Target, the polymerase beta nucleotidyltransferase domain-containing protein from Bacteria: MRPPISNEVVDQEIGKAVDFLSHWPGVRRIWLFGSAAKGRRLDWRSDLDFAVEGMSSNERYRAWSELDERMRIPIDLVLLETADPAVRAEVLRWGKLLYEA

Starting antibody Fv, each chain numbered sequentially from its first residue: VH: DVQLQESGPSLVKPSQTLSLTCSVTGDSITSDRWSWIRKFPGNRLEYMGYVSYGEYAYYNPSLKSRISITRDTSKNQYYLDLNSVTTEDTATYYCANYAGLYWGQGTLVTVSA VL: DIVLTQSPATLSVTPGNSVSLSCRASQSIDIPPHWYQQKSHESPRLLIKYASELMSGIPSRFSGSGSGTDFTLSINSVETEDFGMYFCQQKQKNSATFGGGTKLEIK

Backbone model:
């Protein structure tokens, strides 16, 4: 039986992601969204979903890949400026703001 | 300096489970994700999957029903179990960290009656 | 499913000449592929990340390029130590696959 991901581990991973993304050139704001932002307990198939504002659109894939290699939990990374309207609305309405420059 | 070493049997019979161990030194296995990759006799590489903390794992869909990757943090080891093997599972098996920076030397496993 | 097709399967070259190895993705990929070298009796070695970024310690005669679906590994003035297998790898969210490989051998 596989236990759920502990809240301490999730918080550590969120902290790593914020530390990494906040030092990426141009990043002004960072949100957590999706299941973790809604307070759902993460399990072994869950992702951490991050949105950022200010990153150049041609850098998203590299930022994701570099962050993913540092993380113990799989992650998603979206740019708020280019996200689908539904995703953008979810982030702005239900997301947790983690960082603002 | 991080080092990885594969160990296990070199010969497995069809229908049995192939079980391998990767021993990691120079870093704690709790700090990274850890992969298995195999190389077939035709020089084709296949990414098999990885394991992380809390026994979280990713498996290649082509292997999903047969593969298990687990770890033992007290021994600083992680493991591959591949069930119901056939001769087509004959390959050199490698352990590596998720980023692909550190690799074991590989171990040849032959599946033969 | 993202399939990487490498060509040619085998490339014979005289040391000192230059070569290019092709990797084509079945669809456009967000994260450009990585390149690995595997010499005889050795483990794979990461050469290039993100199509074009050389890893530390890799000789400058290696370079990579490409975008979309078409990617190339180039070796200027091949040396005898360069013979072996070359693999491209794509690594997207929930997907990691290798190309079929190109064997670089002495002519």
């Amino acid at each position: 039986m596989r236990p759920p991901i502990s809240n301490e581990v999730v918080d550590q991973e969120i902290g790593k992601a914020v530390d990494f993304l906040s030092h990426w050139p141009g990043v002004r704001r960072i949100w957590l969204f999706g299941s973790a932002a809604k307070g759902r307990r993460l399990d072994w198939r869950s992702d951490l979903d991050f949105a950022v504002e200010g990153m150049s659109s041609n850098e998203r894939y590299r930022a994701w890949s570099e962050l993913d290699e540092r993380m113990r939990i799989p992650i998603d990374l979206v740019l708020l400026e280019t996200a689908d309207p539904a995703v953008r609305a979810e982030v702005l309405r239900w997301g947790k703001l983690l960082y603002e420059a | 300096d991080v080092q990885l070493q594969e160990s296990g049997p070199s010969l497995v019979k069809p229908s049995q489970t192939l079980s391998l161990t990767c021993s990691v030194t120079g870093d704690s296995i709790t700090s990274d994700r850890w992969s298995w990759i195999r190389k077939f006799p035709g020089n084709r590489l296949e990414y098999m999957g990885y394991v992380s903390y809390g026994e979280y794992a990713y498996y290649n869909p082509s292997l999903k029903s047969r593969i298990s990757i687990t770890r033992d943090t007290s021994k600083n080891q992680y493991y591959l179990d591949l069930n119901s093997v056939t001769t087509e599972d004959t390959a050199t098996y490698y352990c590596a960290n998720y980023a692909g920076l550190y690799w074991g030397q590989g171990t040849l496993v032959t599946v033969s009656a | 499913d993202i399939v990487l097709t490498q060509s040619p399967a085998t490339l014979s070259v005289t040391p000192g000449n230059s070569v290019s190895l092709s990797c084509r993705a079945s669809q456009s990929i967000d994260i450009p592929p990585h390149w690995y070298q595997q010499k005889s009796h050795e483990s794979p070695r990461l050469l290039i990340k993100y199509a074009s970024e050389l890893m530390s310690g890799i000789p400058s005669r290696f370079s990579g390029s490409g975008s979309g679906t078409d990617f190339t590994l180039s070796i200027n003035s091949v040396e005898t130590e360069d013979f072996g297998m070359y693999f491209c790898q794509q690594k997207q969210k929930n997907s990691a696959t290798f190309g079929g490989g190109t064997k670089l051998e002495i002519k």

Every structure and every outcome below is computed, not measured, so an experiment could disagree with any of them.

## Trial 1: light Lys91→Met

Lys91, in the third light-chain loop (CDR-L3), forms a salt bridge with target Glu69 in the starting design. The swap ranks far worse, and the starting design remains the current lead. The model does not settle on a position for Met91, so its contacts cannot be read. The likely cost is the lost positive charge opposite an acidic residue, which methionine cannot replace.

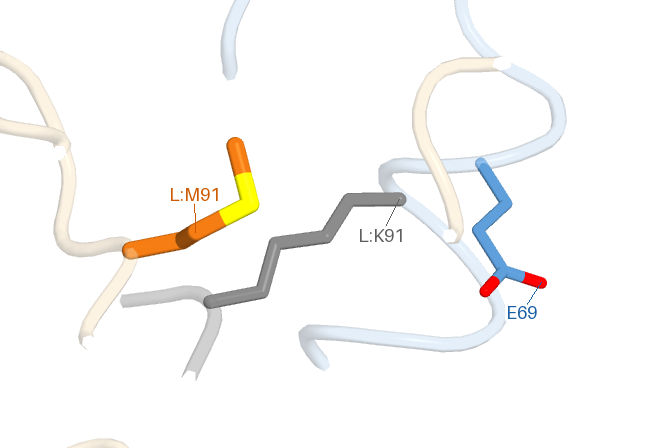
Light Lys91→Met near target Glu69, with the old side chain in gray, the new one in orange and the target's residues in blue. Only one of the repeated predictions is pictured each time, with dashes for its possible hydrogen bonds; some don't hold up in repeat predictions, and the text doesn't count them.

## Trial 2: heavy Tyr53→Asp + Ala99→Gly

Tyr53, in CDR-H2, packs against target Ile5, Val9 and Arg72, while Ala99, in CDR-H3, rests on Glu69. Together the swaps are predicted to weaken binding by a large margin, and the lead is unchanged. Neither new residue is placed with confidence. Aspartate may suit the greasy Ile5 and Val9 poorly, but the pair cannot be separated here.

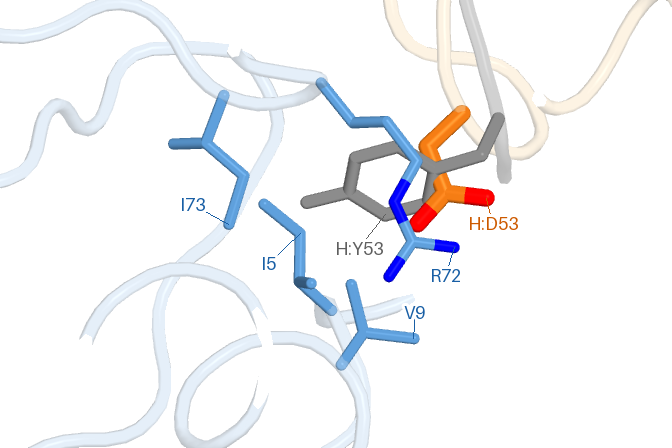
Heavy Tyr53→Asp near target Ile5, Val9, Arg72 and Ile73.

## Trial 3: light Lys49→Arg

Lys49 is a framework residue beside CDR-L2, and it forms salt bridges with target Glu66 and Glu69. Although the swap keeps the positive charge, predicted affinity is far lower, and the lead stands. Arg49 has no dependable modelled position. Since charge is conserved, the bulkier arginine head group may simply fit this spot badly.

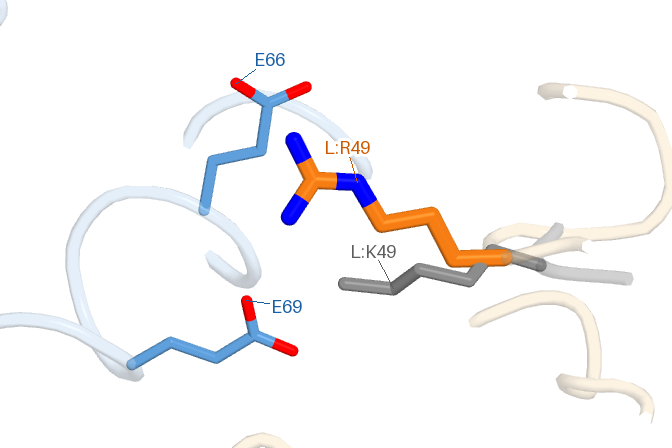
Light Lys49→Arg near target Glu66 and Glu69.

## Trial 4: heavy Ser52→Ala

The side chain of Ser52, in CDR-H2, hydrogen-bonds to the backbone of target Arg72. Computed binding goes up with the swap, and Ala52 is carried forward in the current lead. Ala52 itself makes only slight contact with Arg72. Nearby, heavy Tyr53 gains a backbone-to-backbone hydrogen bond with Arg72, and heavy Glu55 now packs against Arg2. These new contacts may more than repay the lost one.

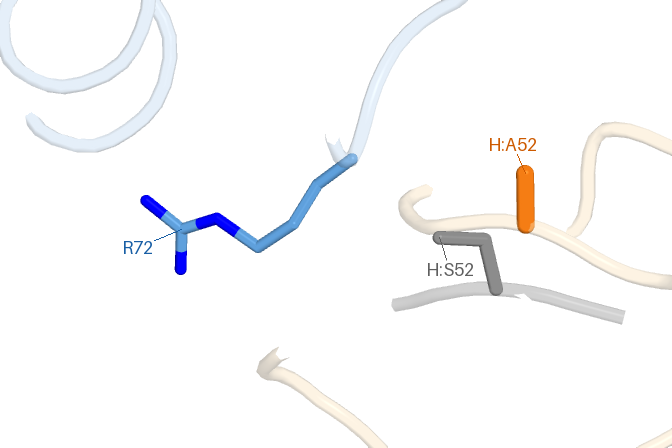
Heavy Ser52→Ala near target Arg72.

## Trial 5: heavy Asp32→Gly + Gly54→Glu

Neither old residue does much in the lead: Asp32, in CDR-H1, grazes target Arg72, and Gly54, in CDR-H2, grazes Ile5 and Trp44. The pair ranks better, and both swaps join the lead. Gly32 still only grazes Arg72, and Glu54 holds no lasting contact. Around them, Ala52 now packs on Arg72, Glu55 moves from Arg2 to Pro3, and the backbone of Ala57 hydrogen-bonds to Arg2. Tyr53 loses its backbone bond to Arg72, and Tyr98 its hydrogen bond to Asp68. With gains and losses this mixed, the contacts do not explain the result.

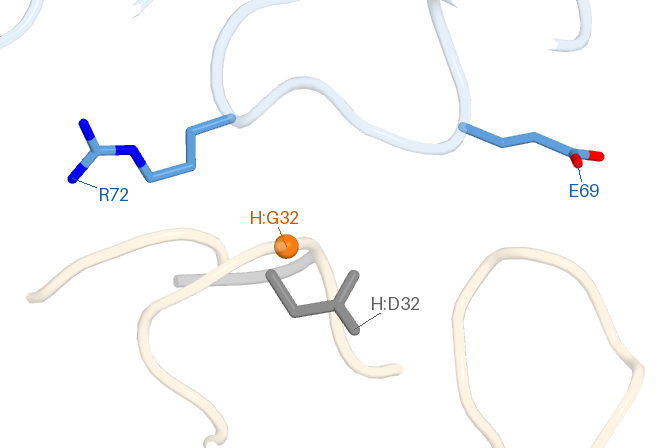
Heavy Asp32→Gly near target Glu69 and Arg72.

## Trial 6: heavy Tyr53→Val + Tyr56→Arg + light Tyr50→Phe

In the lead, heavy Tyr53 packs on target Ile5 and Arg72. Heavy Tyr56 packs on Ile5 and Trp44 and hydrogen-bonds to the backbone of Trp44. Light Tyr50, in CDR-L2, packs on Tyr61, Arg62, Ser65 and Glu66, with hydrogen bonds to the last two. The triple swap ranks far worse and is dropped.

Val53 touches Val9 and Arg72, and Arg56 gains a salt bridge with Asp47. Phe50 keeps the packing but loses both hydrogen bonds, as expected without a hydroxyl. Light Lys49 also loses its salt bridge with Glu66. The missing hydroxyl is one plausible cause, though three swaps share the blame.

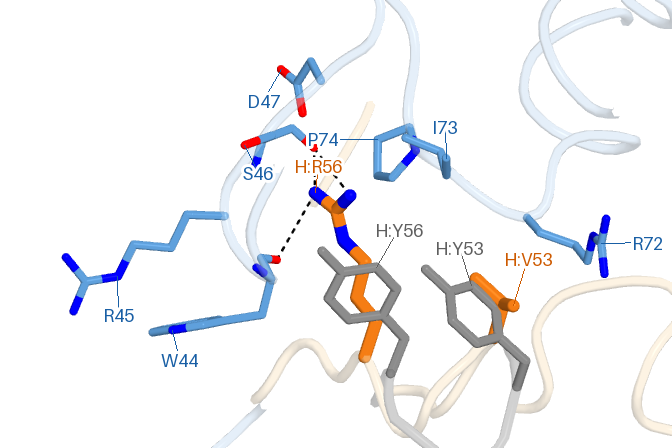
Heavy Tyr56→Arg and Tyr53→Val near target Trp44, Arg45, Ser46, Asp47, Arg72, Ile73 and Pro74.

## Trial 7: heavy Arg33→Lys

Arg33, in CDR-H1, forms a salt bridge with target Asp68 and hydrogen-bonds to the backbone of Asp68 and Met71. The swap is predicted to weaken binding, and Arg33 stays in the lead. Lys33 keeps both contacts with Asp68 but loses the one with Met71. Lysine has fewer hydrogen-bonding groups than arginine, which probably accounts for the loss.

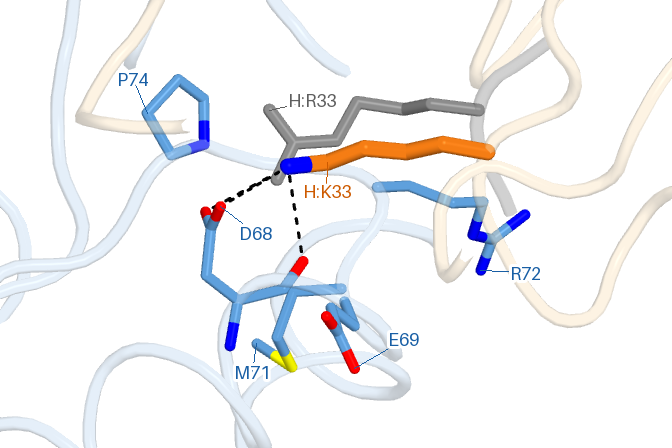
Heavy Arg33→Lys near target Asp68, Glu69, Met71, Arg72 and Pro74.

## Trial 8: heavy Tyr98→Asp

Tyr98, in CDR-H3, packs on target Glu69 in the current lead. Its replacement ranks far worse, leaving the lead as it was. Asp98 finds no stable partner, and the light chain suffers too: Lys91 loses its salt bridge with Glu69, Lys49 its salt bridge with Glu66, and Tyr50 its hydrogen bond to Glu66. A negative charge beside acidic Asp68 and Glu69 is likely to be repelled.

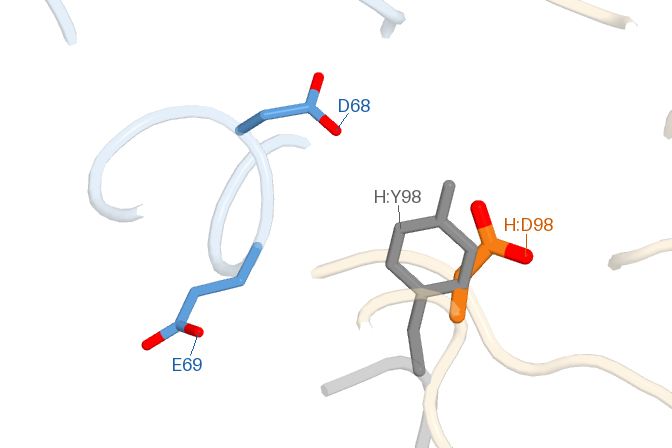
Heavy Tyr98→Asp near target Asp68 and Glu69.

## Trial 9: heavy Tyr53→Phe

Here Tyr53 again packs on target Ile5 and Arg72. Removing its hydroxyl leaves predicted affinity about level, so the lead keeps Tyr53. Phe53 packs on Ile5, Val9, Arg72 and Ile73. The hydroxyl seems to matter little, which fits its lack of any side-chain hydrogen bond.

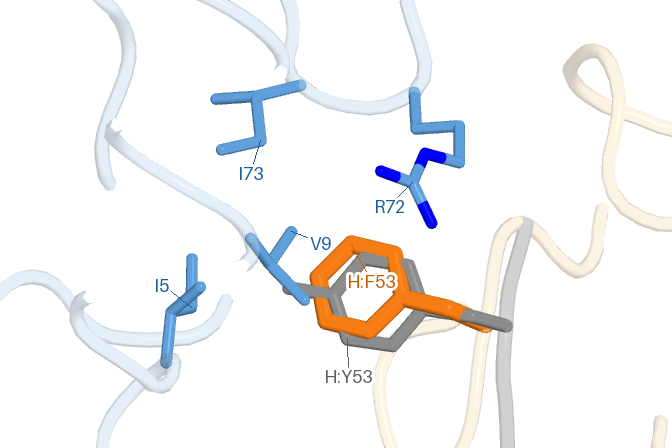
Heavy Tyr53→Phe near target Ile5, Val9, Arg72 and Ile73.

## Trial 10: light Ile31→Val

Ile31, in CDR-L1, packs on target Trp64 and Ser65. The shorter valine ranks about the same, and the lead is not replaced. Val31 keeps Trp64 but not Ser65. Elsewhere, the backbone of heavy Glu55 hydrogen-bonds to Arg2, and light Lys93 forms a salt bridge with Asp76. The small loss of greasy surface appears to be tolerated.

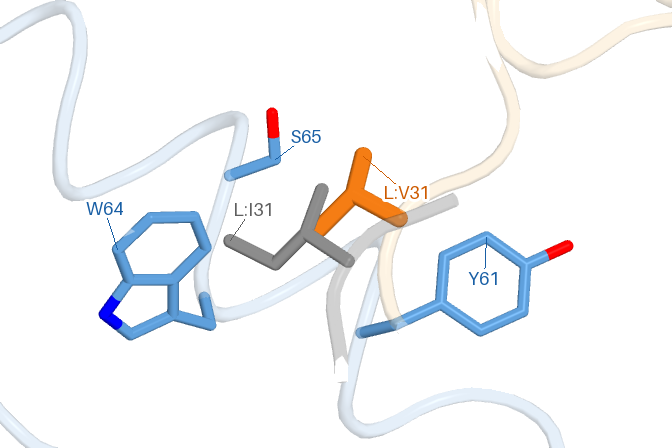
Light Ile31→Val near target Tyr61, Trp64 and Ser65.

## Trial 11: heavy Arg33→His + Tyr56→Glu

Arg33 holds target Asp68 and the backbone of Met71, as before, while Tyr56 packs on Ile5 and Trp44 and hydrogen-bonds to the backbone of Trp44. With both replaced, computed binding goes down sharply, and the lead stays put. Neither newcomer is confidently placed. Histidine is shorter than arginine and often uncharged, so it may serve Asp68 poorly, but the share owed to Glu56 is unknown.

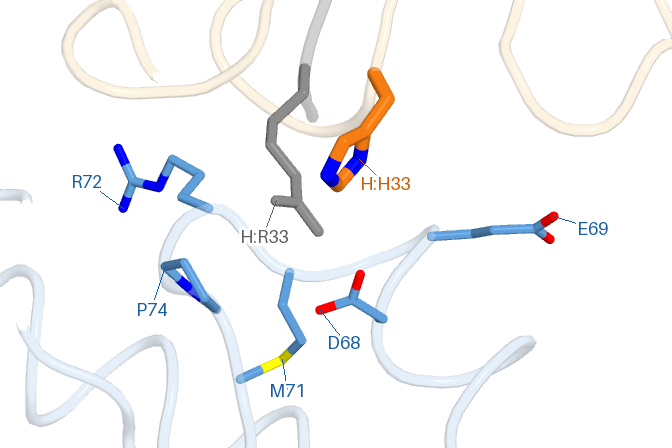
Heavy Arg33→His near target Asp68, Glu69, Met71, Arg72 and Pro74.

## Trial 12: heavy Tyr56→Trp + light Asp30→Glu

Heavy Tyr56 has the contacts just described, and light Asp30, in CDR-L1, packs on target Trp64. The pair is predicted to strengthen binding, and both swaps enter the lead. Trp56 still packs on Ile5 and Trp44 but gives up the hydrogen bond. Glu30 keeps Trp64 and adds a salt bridge with Arg60. That pairing of opposite charges may help, although neither swap is tested alone.

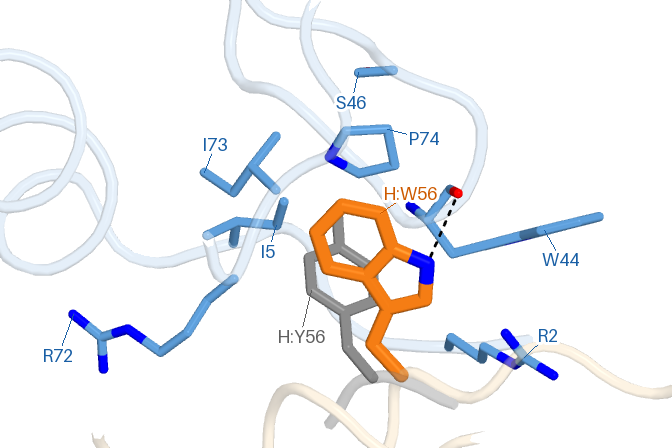
Heavy Tyr56→Trp near target Arg2, Ile5, Trp44, Ser46, Arg72, Ile73 and Pro74.

## Trial 13: heavy Tyr53→Thr + Trp56→Tyr + Tyr98→Trp

In this lead, Tyr53 packs on target Val9, Trp56 on Ile5 and Trp44, and Tyr98 on Glu69. The triple swap ranks better, and all three changes are carried forward, returning position 56 to tyrosine. Thr53 only brushes Val9 and Arg72. Tyr56 packs on Ile5, Trp44 and Pro74, while Trp98 packs on Glu69 and hydrogen-bonds to Asp68. Arg33 also packs on Arg72. The added contacts at position 98 may contribute, but the gain belongs to the trio.

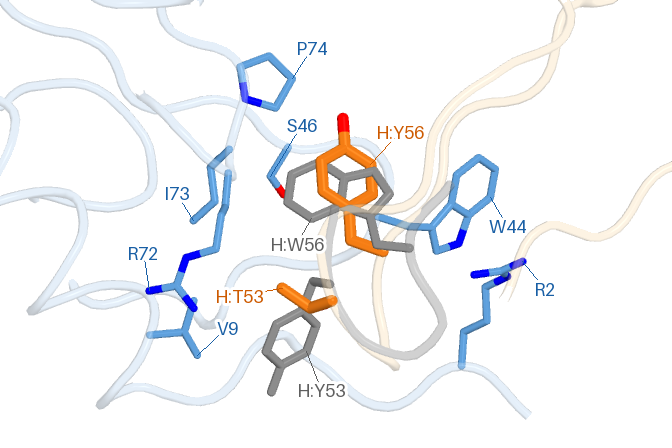
Heavy Trp56→Tyr and Tyr53→Thr near target Arg2, Val9, Trp44, Ser46, Arg72, Ile73 and Pro74.

## Trial 14: heavy Ala57→Ile + light Asn94→His

Both old residues sit at the margin: heavy Ala57, in CDR-H2, lightly touches target Arg2, and light Asn94, in CDR-L3, lightly touches Pro74. Predicted affinity hardly moves, and the lead is retained. The backbone of Ile57 hydrogen-bonds to Arg2, and His94 packs on Arg45 and Pro74. Meanwhile light Gln92 and Lys93 lose their packing on Trp64, so gains and losses may cancel.

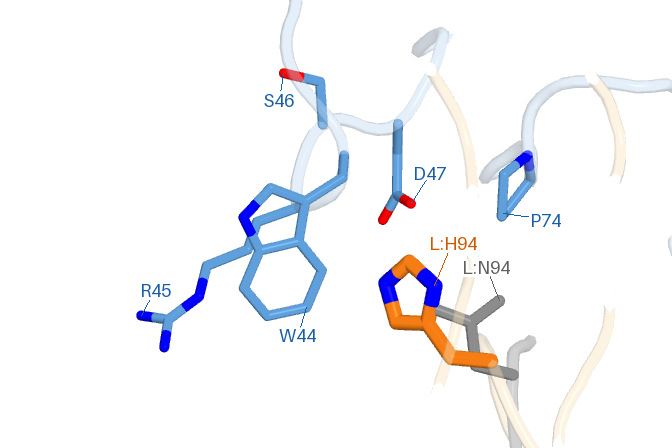
Light Asn94→His near target Trp44, Arg45, Ser46, Asp47 and Pro74.

## Trial 15: heavy Ala99→Gly + light Ile31→Val

Heavy Ala99 packs on target Glu69, and light Ile31 on Trp64 and Ser65. The combination ranks worse and is set aside. Val31 keeps both of its partners, whereas Gly99 scarcely meets Glu69. Because Ile31→Val alone was near neutral in an earlier lead, the lost methyl group at position 99 is the likelier cause.

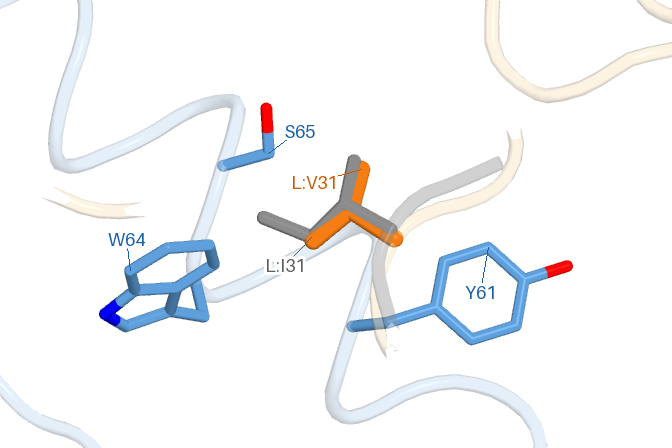
Light Ile31→Val near target Tyr61, Trp64 and Ser65.

## Trial 16: heavy Tyr56→Arg

Tyr56 packs on target Ile5, Trp44 and Pro74. The swap ranks about the same, so the lead keeps tyrosine. Arg56 packs on Trp44 and Pro74, and its side chain hydrogen-bonds to the backbone of Trp44 and Ser46. These polar contacts may make up for the lost packing on Ile5.

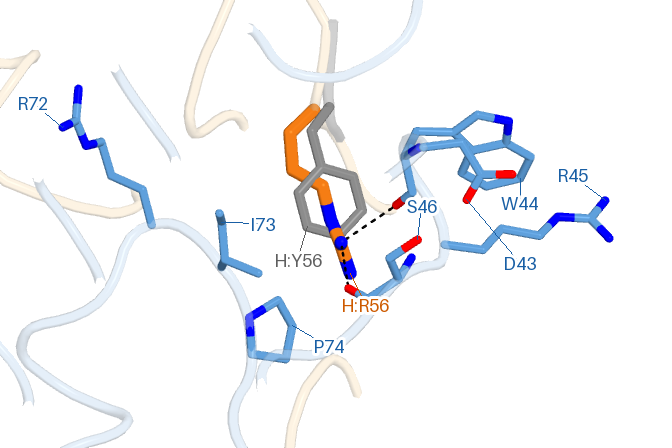
Heavy Tyr56→Arg near target Asp43, Trp44, Arg45, Ser46, Arg72, Ile73 and Pro74.

## What this target wants from a binder

The best design overall is the lead set in trial 13, predicted to bind far better than the start. It carries heavy Asp32→Gly, Ser52→Ala, Tyr53→Thr, Gly54→Glu and Tyr98→Trp, with light Asp30→Glu.

Final antibody Fv: VH: DVQLQESGPSLVKPSQTLSLTCSVTGDSITSGRWSWIRKFPGNRLEYMGYVATEEYAYYNPSLKSRISITRDTSKNQYYLDLNSVTTEDTATYYCANWAGLYWGQGTLVTVSA VL: DIVLTQSPATLSVTPGNSVSLSCRASQSIEIPPHWYQQKSHESPRLLIKYASELMSGIPSRFSGSGSGTDFTLSINSVETEDFGMYFCQQKQKNSATFGGGTKLEIK

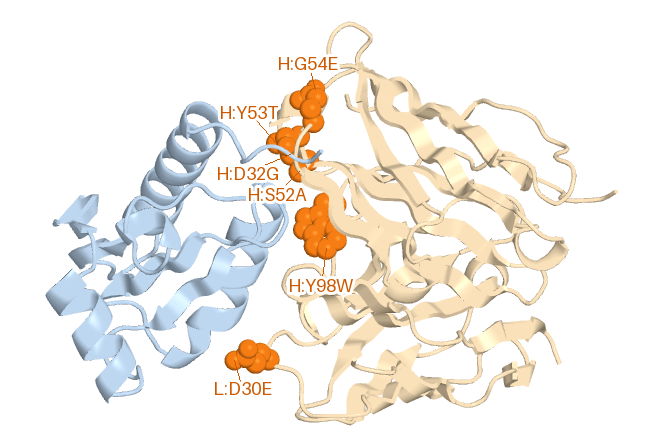
The whole final complex, with the target in pale blue, the binder in pale orange and the side chains that differ from the start as orange spheres.

The predictions favor positive charge against the target's acidic stretch, Glu66, Asp68 and Glu69, and they are particular about its form. Light positions 49 and 91 favor lysine: arginine fails at 49 and methionine at 91. Heavy position 33 favors arginine over lysine, and probably over histidine.

Heavy position 98 wants a large aromatic residue and not aspartate; tryptophan looks at least as good as tyrosine, though it was tried only in company. Beside it, position 99 seems to need alanine's small side chain, since both designs with glycine there rank lower, each alongside another swap.

Heavy position 56 is more forgiving: tyrosine and arginine rank about equally, and tryptophan appears in a design that improved. Glutamate there is doubtful. Position 53 accepts phenylalanine, and threonine in a favorable combination, so a large aromatic is not essential; aspartate and valine appear only in poor combinations. At position 52, losing serine's hydrogen bond is no handicap.

On the light chain, position 31 needs only a modest greasy side chain against Trp64, and glutamate at 30 may add a useful salt bridge with Arg60. Tyrosine at 50 is best kept, with the doubt that phenylalanine was tried only among other swaps. Above all, the predictions advise against placing negative charge near Asp68 and Glu69.